User: A methionine sits amid leucines, valines and charged residues in this mostly helical site on ribosomal protein uL22 from Leptospirillum. How does a 74-residue minibinder fare there as it is changed?

Target: MASAIAKNRYIRISPRKVRYVANAIRGKSVLEAMSILEVTTRGATKVVQKTLKSAVSNAIDLKIATPETLHIQEIFVDVGPVAKRIQPRAMGRAYSIKKRTSHLTIIVSN

Starting binder: PLSHKDVIKLKAKRMSKKDRKEFRKVYRKSKRLANGLDPDAYDGYDEDVEVDFDNLSRLMLFYLILFMMSKDDQ

Computed backbone of the complex, before any changes:
Amino acid sequence: MASAIAKNRYIRISPRKVRYVANAIRGKSVLEAMSILEVTTRGATKVVQKTLKSAVSNAIDLKIATPETLHIQEIFVDVGPVAKRIQPRAMGRAYSIKKRTSHLTIIVSN
Amino acid sequence: PLSHKDVIKLKAKRMSKKDRKEFRKVYRKSKRLANGLDPDAYDGYDEDVEVDFDNLSRLMLFYLILFMMSKDDQ
């Protein structure tokens, strides 16, 4: 059994949005996951695709004899640093805007 | 939900002439690999082979969709 991992850290998309896409492919074969992502129009889809492609490339580099049998062993999203921004407003008031980030991990195995 | 074949067909419609040439090259290489042949063997005599979307093995589907994902990054 061969496995490979890829991580994408400091994604400037909230964990909830990344998890929505991640949940759509959890537990699926890599072939199924790639097909789903190719027709998904969510904003977080590109970062999930990029991370999946990296995990697949890592698996191919390990010379897995049957890469078409790869499946998503694990996929999870951790909360990354939260950036707080001050947005100026009229009348001397300002308020905080939170910019959430995410860390995505994908493990593929056969 | 779309089949793997349907995903490939949908994406192939939007390919540039250059990308379609690379797509056919990936098709021929993956077919050779699926048949136990050298995927890097000379393929000049196969230049005009049309992609048969009804006869894609799982290994061929894997490499064709992986190619599609790689082009989406551009």
């Amino acid at each position: 059994m061969a496995s490979a991992i890829a991580k994408n850290r400091y994604i400037r998309i909230s964990p909830r949005k990344v998890r929505y896409v991640a949940n759509a492919i959890r537990g699926k074969s890599v072939l199924e996951a790639m097909s789903i992502l190719e027709v998904t129009t969510r904003g977080a889809t590109k970062v999930v695709q990029k991370t999946l492609k990296s995990a697949v490339s890592n698996a191919i580099d390990l010379k897995i004899a049957t890469p078409e049998t790869l499946h998503i062993q694990e996929i999870f999203v951790d909360v990354g640093p939260v950036a707080k921004r001050i947005q100026p407003r009229a009348m001397g008031r300002a308020y905080s805007i939170k910019k959430r980030t995410s860390h995505l991990t994908i493990i593929v195995s056969n | 939900p779309l089949s793997h074949k349907d995903v490939i067909k949908l994406k192939a419609k939007r390919m540039s002439k250059k990308d379609r040439k690379e797509f056919r090259k990936v098709y021929r290489k993956s077919k050779r690999l699926a048949n136990g042949l050298d995927p890097d063997a000379y393929d000049g005599y196969d230049e005009d082979v049309e992609v048969d979307f009804d006869n894609l093995s799982r290994l061929m589907l894997f490499y064709l969709i992986l190619f599609m994902m790689s082009k989406d990054d551009q």

Model: The binder's first and third helices meet the target around that methionine, Met34. Every structure and outcome here is a computed prediction, not a measurement. Each round is compared with the running best.

User: What about leucine in place of the binder's Ile65?

Model: Ile65 rests against the target's Leu31 and Met34. The change is favored by the calculation and joins the running best. Leucine keeps both partners, so the gain may come from its shape or its greater liking for helices.

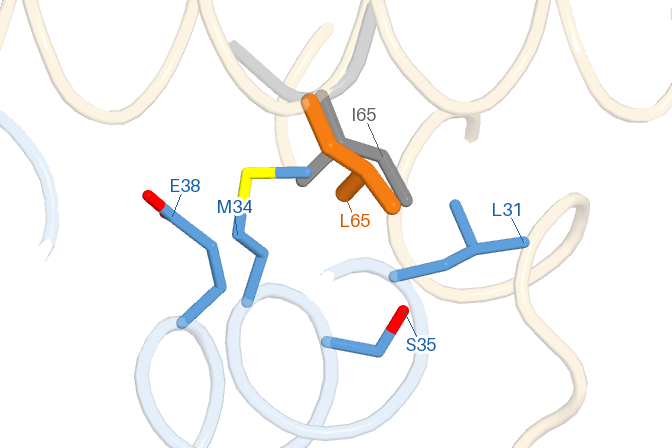
Leucine in place of Ile65 near Leu31 and Met34, with the old side chain gray, the new orange and target residues blue. Here and below, any dashes link polar atoms that lie close in one sampled model; the description keeps to bonds found in a majority of the models.

User: Next, glutamate in place of Leu66 and aspartate in place of Ser70?

Model: Leu66 touches the target's Val56, while Ser70 grazes its Lys53. The pair is computed to be strongly unfavorable. Both acids reach that lysine, Asp70 through a salt bridge, but the Val56 contact goes. Charge beside a hydrophobic patch may cost more than the bridge returns.

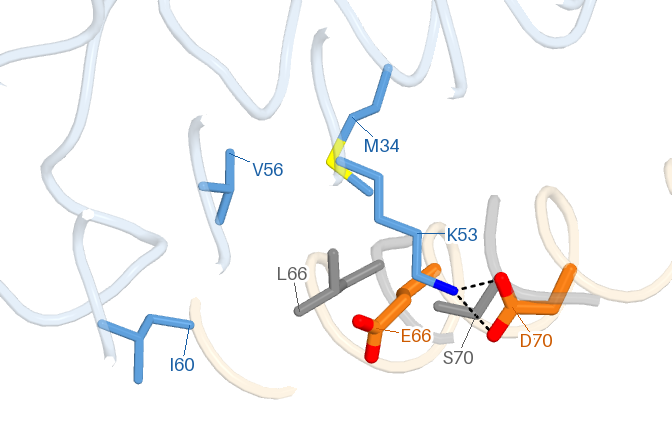
Glutamate in place of Leu66 and aspartate in place of Ser70, near target Lys53 and Val56.

User: And methionine in place of Phe62, with proline in place of Ser70?

Model: Phe62 nestles among the target's Met34, Val56, Ile60, Pro67, Glu68 and Leu70; Ser70 only brushes Lys53. This is expected to hurt badly, and no reliable complex emerges. Losing the ring or disrupting the helix with proline could each be responsible.

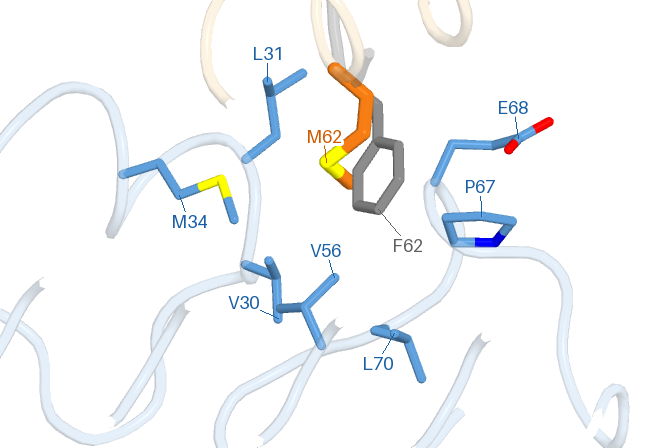
Methionine in place of Phe62, near target Met34, Val56 and Pro67.

User: What does tyrosine in place of Ser70 do?

Model: It replaces that faint contact with the target's Lys53, and is disfavored by the calculation. Tyrosine lies against the lysine and hydrogen-bonds to target Ser57, but binder Met69 loses its backbone hydrogen bond to target Glu38. The bulk may nudge the helix.

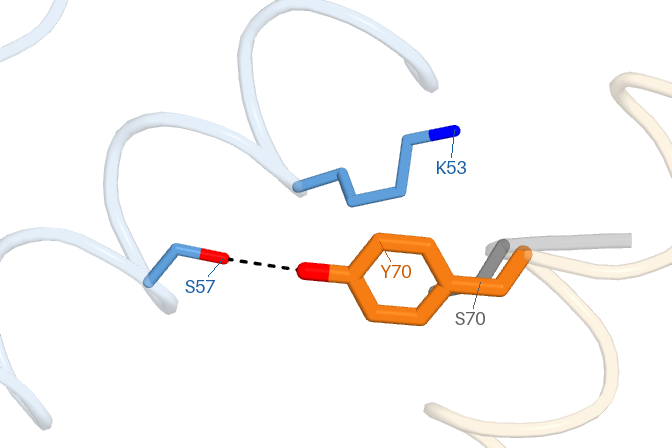
Tyrosine in place of Ser70, beside target Lys53 and Ser57.

User: How about asparagine in place of Asp73?

Model: In the running best, Asp73 hardly reaches the target's Lys53. The change is expected to help and is kept. Asparagine settles against target Lys50, suggesting that a neutral amide can serve better than an acid, even among lysines.

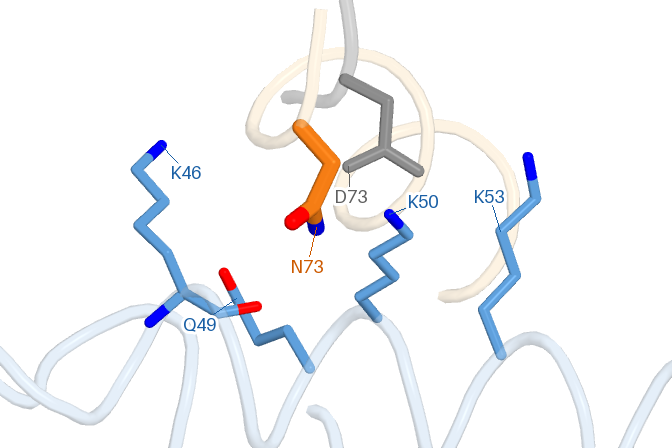
Asparagine in place of Asp73, near target Lys50 and Lys53.

User: Methionine in place of both Leu59 and Leu65?

Model: Leu59 touches the target's Glu68, and Leu65 its Leu31 and Met34. The pair is strongly disfavored by the calculation. Those contacts survive and Met65 adds target Ser35, but binder Val7 loses Ser35 and binder Phe62 loses target Ile60. The longer chains may unsettle their neighbors.

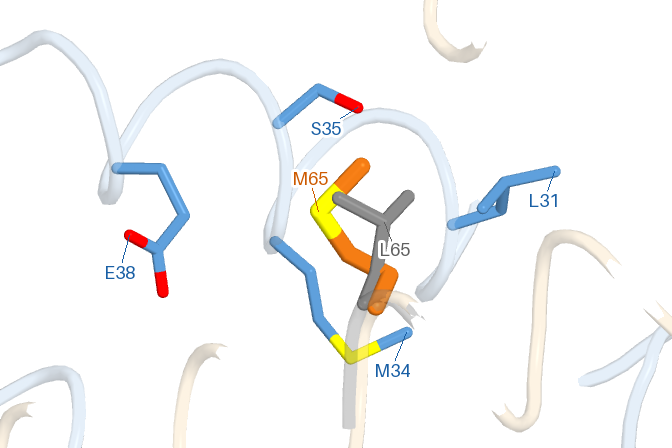
Methionine in place of Leu65, near target Leu31, Met34 and Ser35.

User: What happens with leucine in place of Phe62?

Model: The ring spans the target's Met34, Val56, Ile60, Pro67 and Glu68. Its replacement is computed to be very unfavorable. Leucine gains target Leu31 but loses Val56, Ile60 and Glu68, so it probably cannot fill the same space.

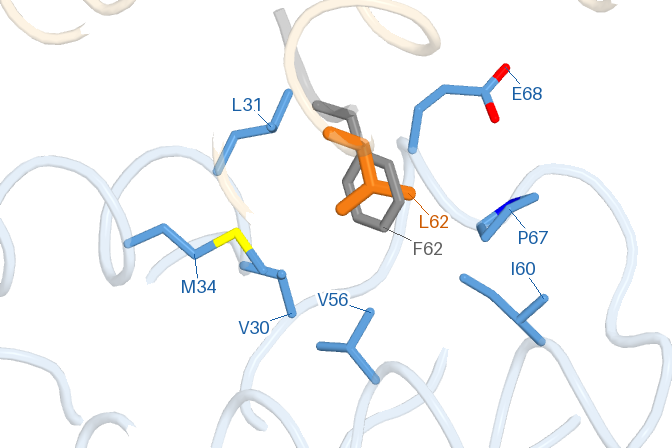
Leucine in place of Phe62, among target Leu31, Met34, Val56 and Ile60.

User: And leucine in place of Met68, with serine in place of Asp72?

Model: Met68 skims the target's Glu38. Asp72 sits near that same acid, and its backbone hydrogen-bonds to target Lys46. The pair is favored by the calculation, and both carry forward. Leu68 stays peripheral, while Ser72 hydrogen-bonds to Glu38, as does binder Lys11 through the glutamate's backbone. Binder Asn73 also bonds to target Gln49. Relief of charge repulsion is plausible, though neither change is tested alone.

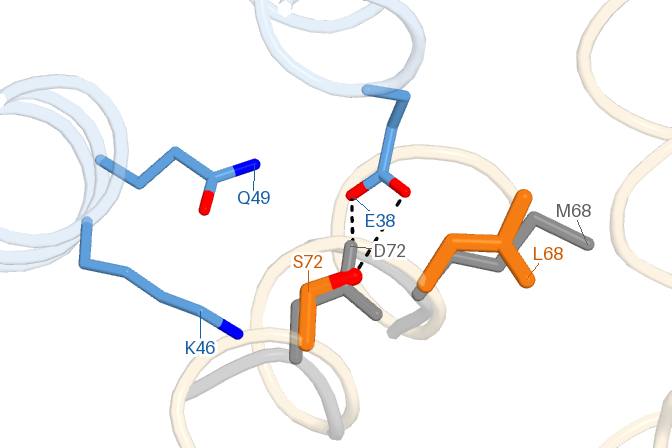
Leucine in place of Met68 and serine in place of Asp72, near target Glu38 and Lys46.

User: What about alanine in place of Leu66?

Model: Leu66 now covers the target's Met34 and Val56. Trimming it is expected to hurt greatly. Alanine scarcely reaches Met34 and misses Val56, presumably leaving a gap in the hydrophobic contact.

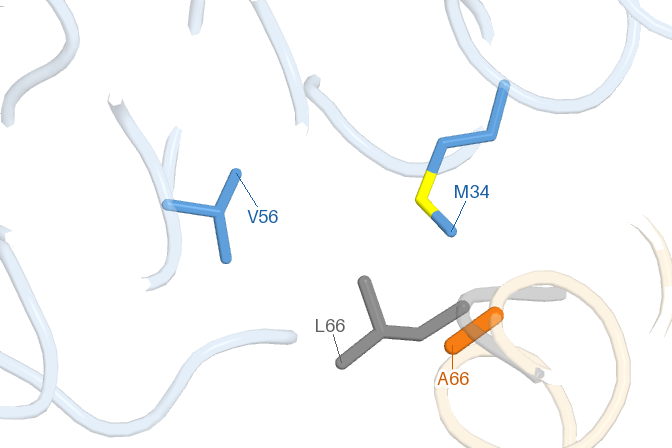
Alanine in place of Leu66, facing target Met34 and Val56.

User: Lysine in place of Leu61?

Model: Leu61 leans on the target's Leu31. The change is heavily disfavored by the calculation, which cannot place the binder with confidence. A charged side chain is probably a poor partner for that leucine.

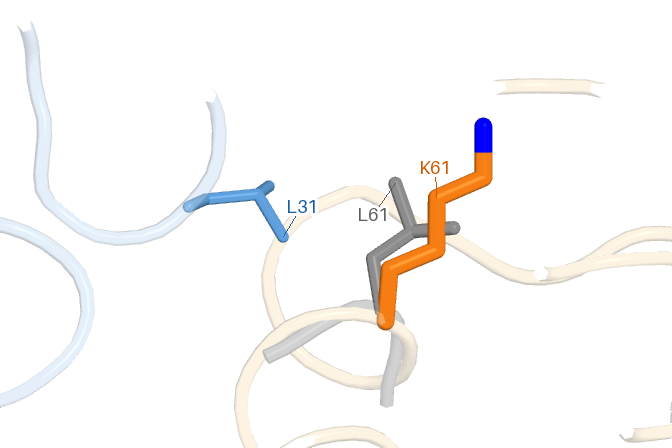
Lysine in place of Leu61, with target Leu31.

User: How do tyrosine in place of Met69 and histidine in place of Asn73 fare?

Model: Met69 contacts the target's Met34, Gln49, Leu52 and Lys53, and its backbone bonds to Glu38. Asn73 meets target Gln49 and Lys50. The pair is computed to be highly unfavorable, leaving the binder's position uncertain. A rigid ring may not fit where methionine threads, but the histidine could also contribute.

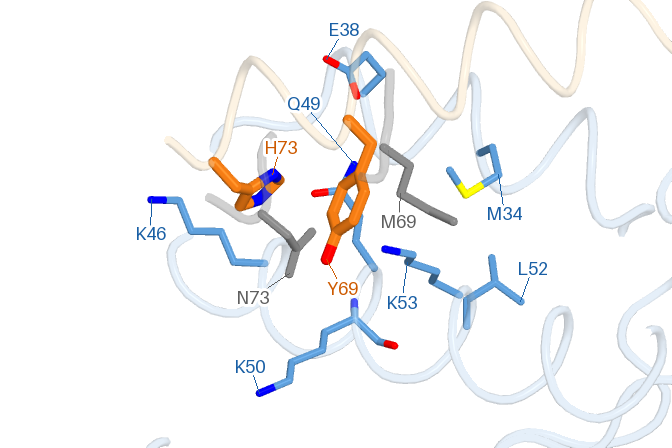
Tyrosine in place of Met69 and histidine in place of Asn73, near target Met34, Gln49 and Lys50.

User: Alanine in place of Arg58, plus tyrosine in place of Leu59?

Model: Both touch the target's Glu68; Arg58 also hydrogen-bonds to its backbone and lies against target Leu31. These changes are expected to hurt severely, and no dependable arrangement is predicted. Losing the arginine's contacts, adding bulk beside it, or both may explain this.

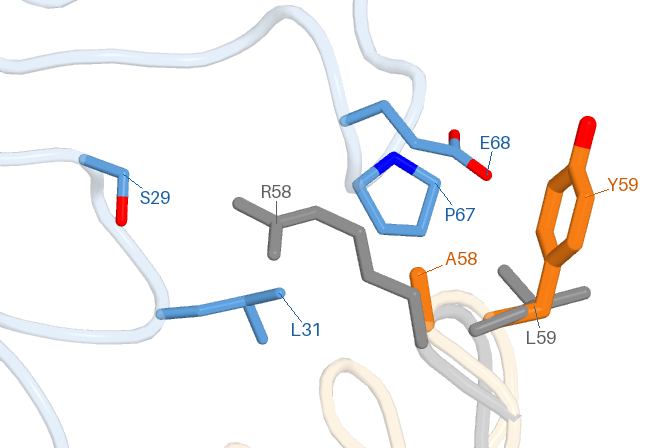
Alanine in place of Arg58 and tyrosine in place of Leu59, near target Leu31 and Glu68.

User: What of tyrosine in place of Phe62 and phenylalanine in place of Leu68?

Model: Phe62 occupies its pocket between the target's Met34 and Ile60, while Leu68 grazes target Glu38. The combination is strongly disfavored by the calculation. Tyr62 loses target Ile60 and Glu68, Phe68 remains marginal, and binder Val7 and Lys11 let go of Glu38. Either the hydroxyl or the added ring could be shifting the fit.

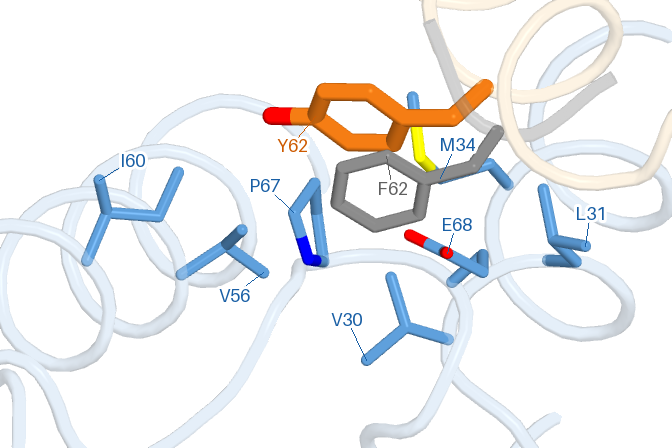
Tyrosine in place of Phe62, among target Met34, Val56, Ile60 and Pro67.

User: And methionine in place of Phe62 by itself?

Model: The ring again starts against the target's Met34, Val56, Ile60, Pro67 and Glu68. Alone, the change is computed to be very unfavorable. Methionine picks up target Leu31 but leaves Met34, Val56 and Ile60. As with leucine, hydrophobicity without the right shape seems insufficient.

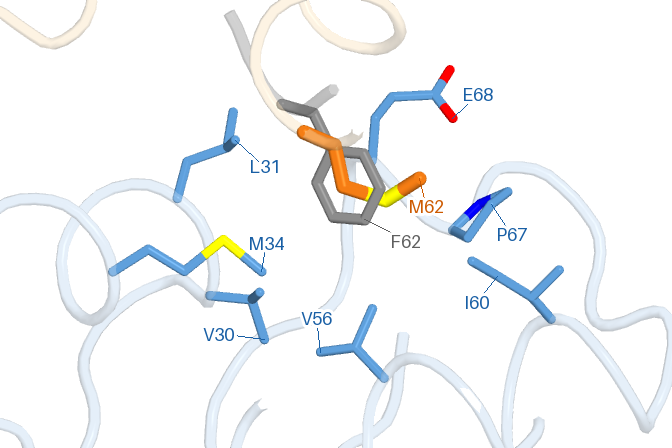
Methionine in place of Phe62, among target Leu31, Met34, Pro67 and Glu68.

User: Glutamine in place of Ser70, with aspartate in place of Asn73?

Model: Ser70 now hydrogen-bonds to the target's Lys53, and Asn73 to its Gln49 while touching Lys50. The pair is expected to hurt. Gln70 still touches Lys53 and Asp73 forms a salt bridge with it, but both earlier hydrogen bonds vanish. The bridge apparently does not compensate.

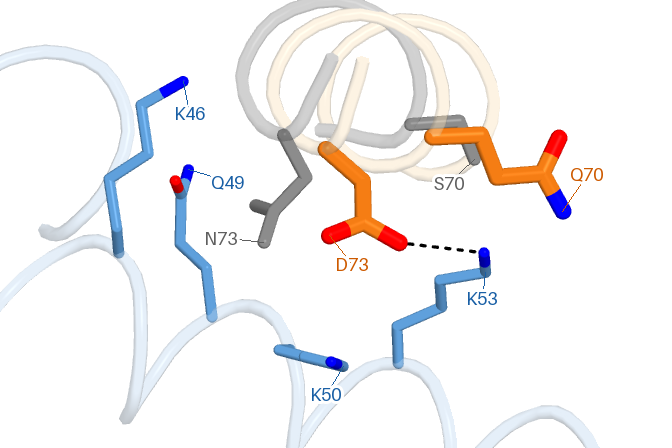
Glutamine in place of Ser70 and aspartate in place of Asn73, near target Gln49, Lys50 and Lys53.

User: Tryptophan in place of Phe62?

Model: Phe62 still lies in the target pocket lined by Met34, Val56, Ile60, Pro67 and Glu68. The change is sharply disfavored by the calculation, and no trustworthy complex results. The double ring is probably too large for that space.

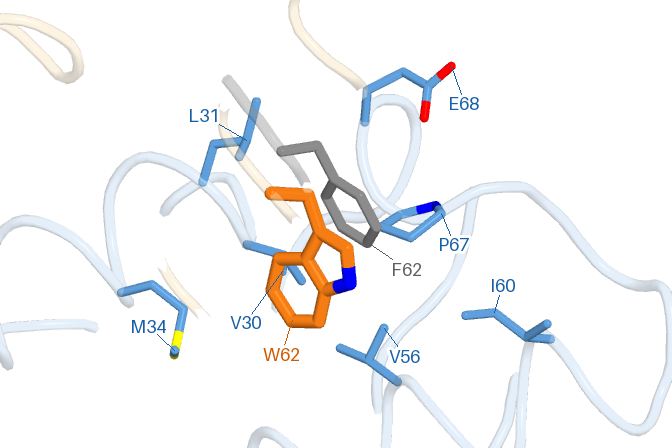
Tryptophan in place of Phe62, with target Met34, Val56, Ile60 and Pro67.

User: Which design comes out best, and what does this target want?

Model: The best carries Leu65, Leu68, Ser72 and Asn73. It is computed to be far more favorable than the start, with a confidently predicted interface.

Best design: PLSHKDVIKLKAKRMSKKDRKEFRKVYRKSKRLANGLDPDAYDGYDEDVEVDFDNLSRLMLFYLLLFLMSKSNQ

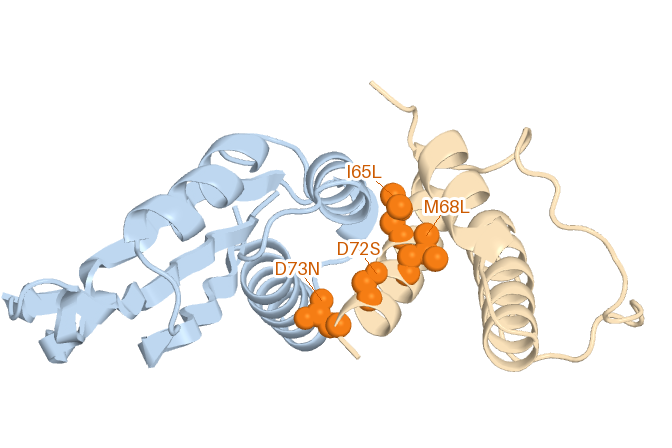
The final complex, with the target pale blue, the binder pale orange and side chains that differ from the start as orange spheres.

The predictions favor a closely fitted hydrophobic face on the binder's third helix: phenylalanine at 62, and leucines at 61, 65 and 66 against the target's Leu31, Met34 and Val56. The binder's Arg58, Leu59 and Met69 flank this core, though they are changed only in pairs. Its His4, Val7 and Lys11, never varied, add contacts along target Leu31 to Val39.

Toward the helix's end, the predictions favor small, neutral hydrogen-bonding side chains: serines at 70 and 72 and asparagine at 73, facing the target's Lys53, Glu38 and Gln49. They argue against resizing Phe62, shrinking Leu66, putting charge on the hydrophobic face, adding bulk at 70, or introducing acids just to pair with the target's Lys53.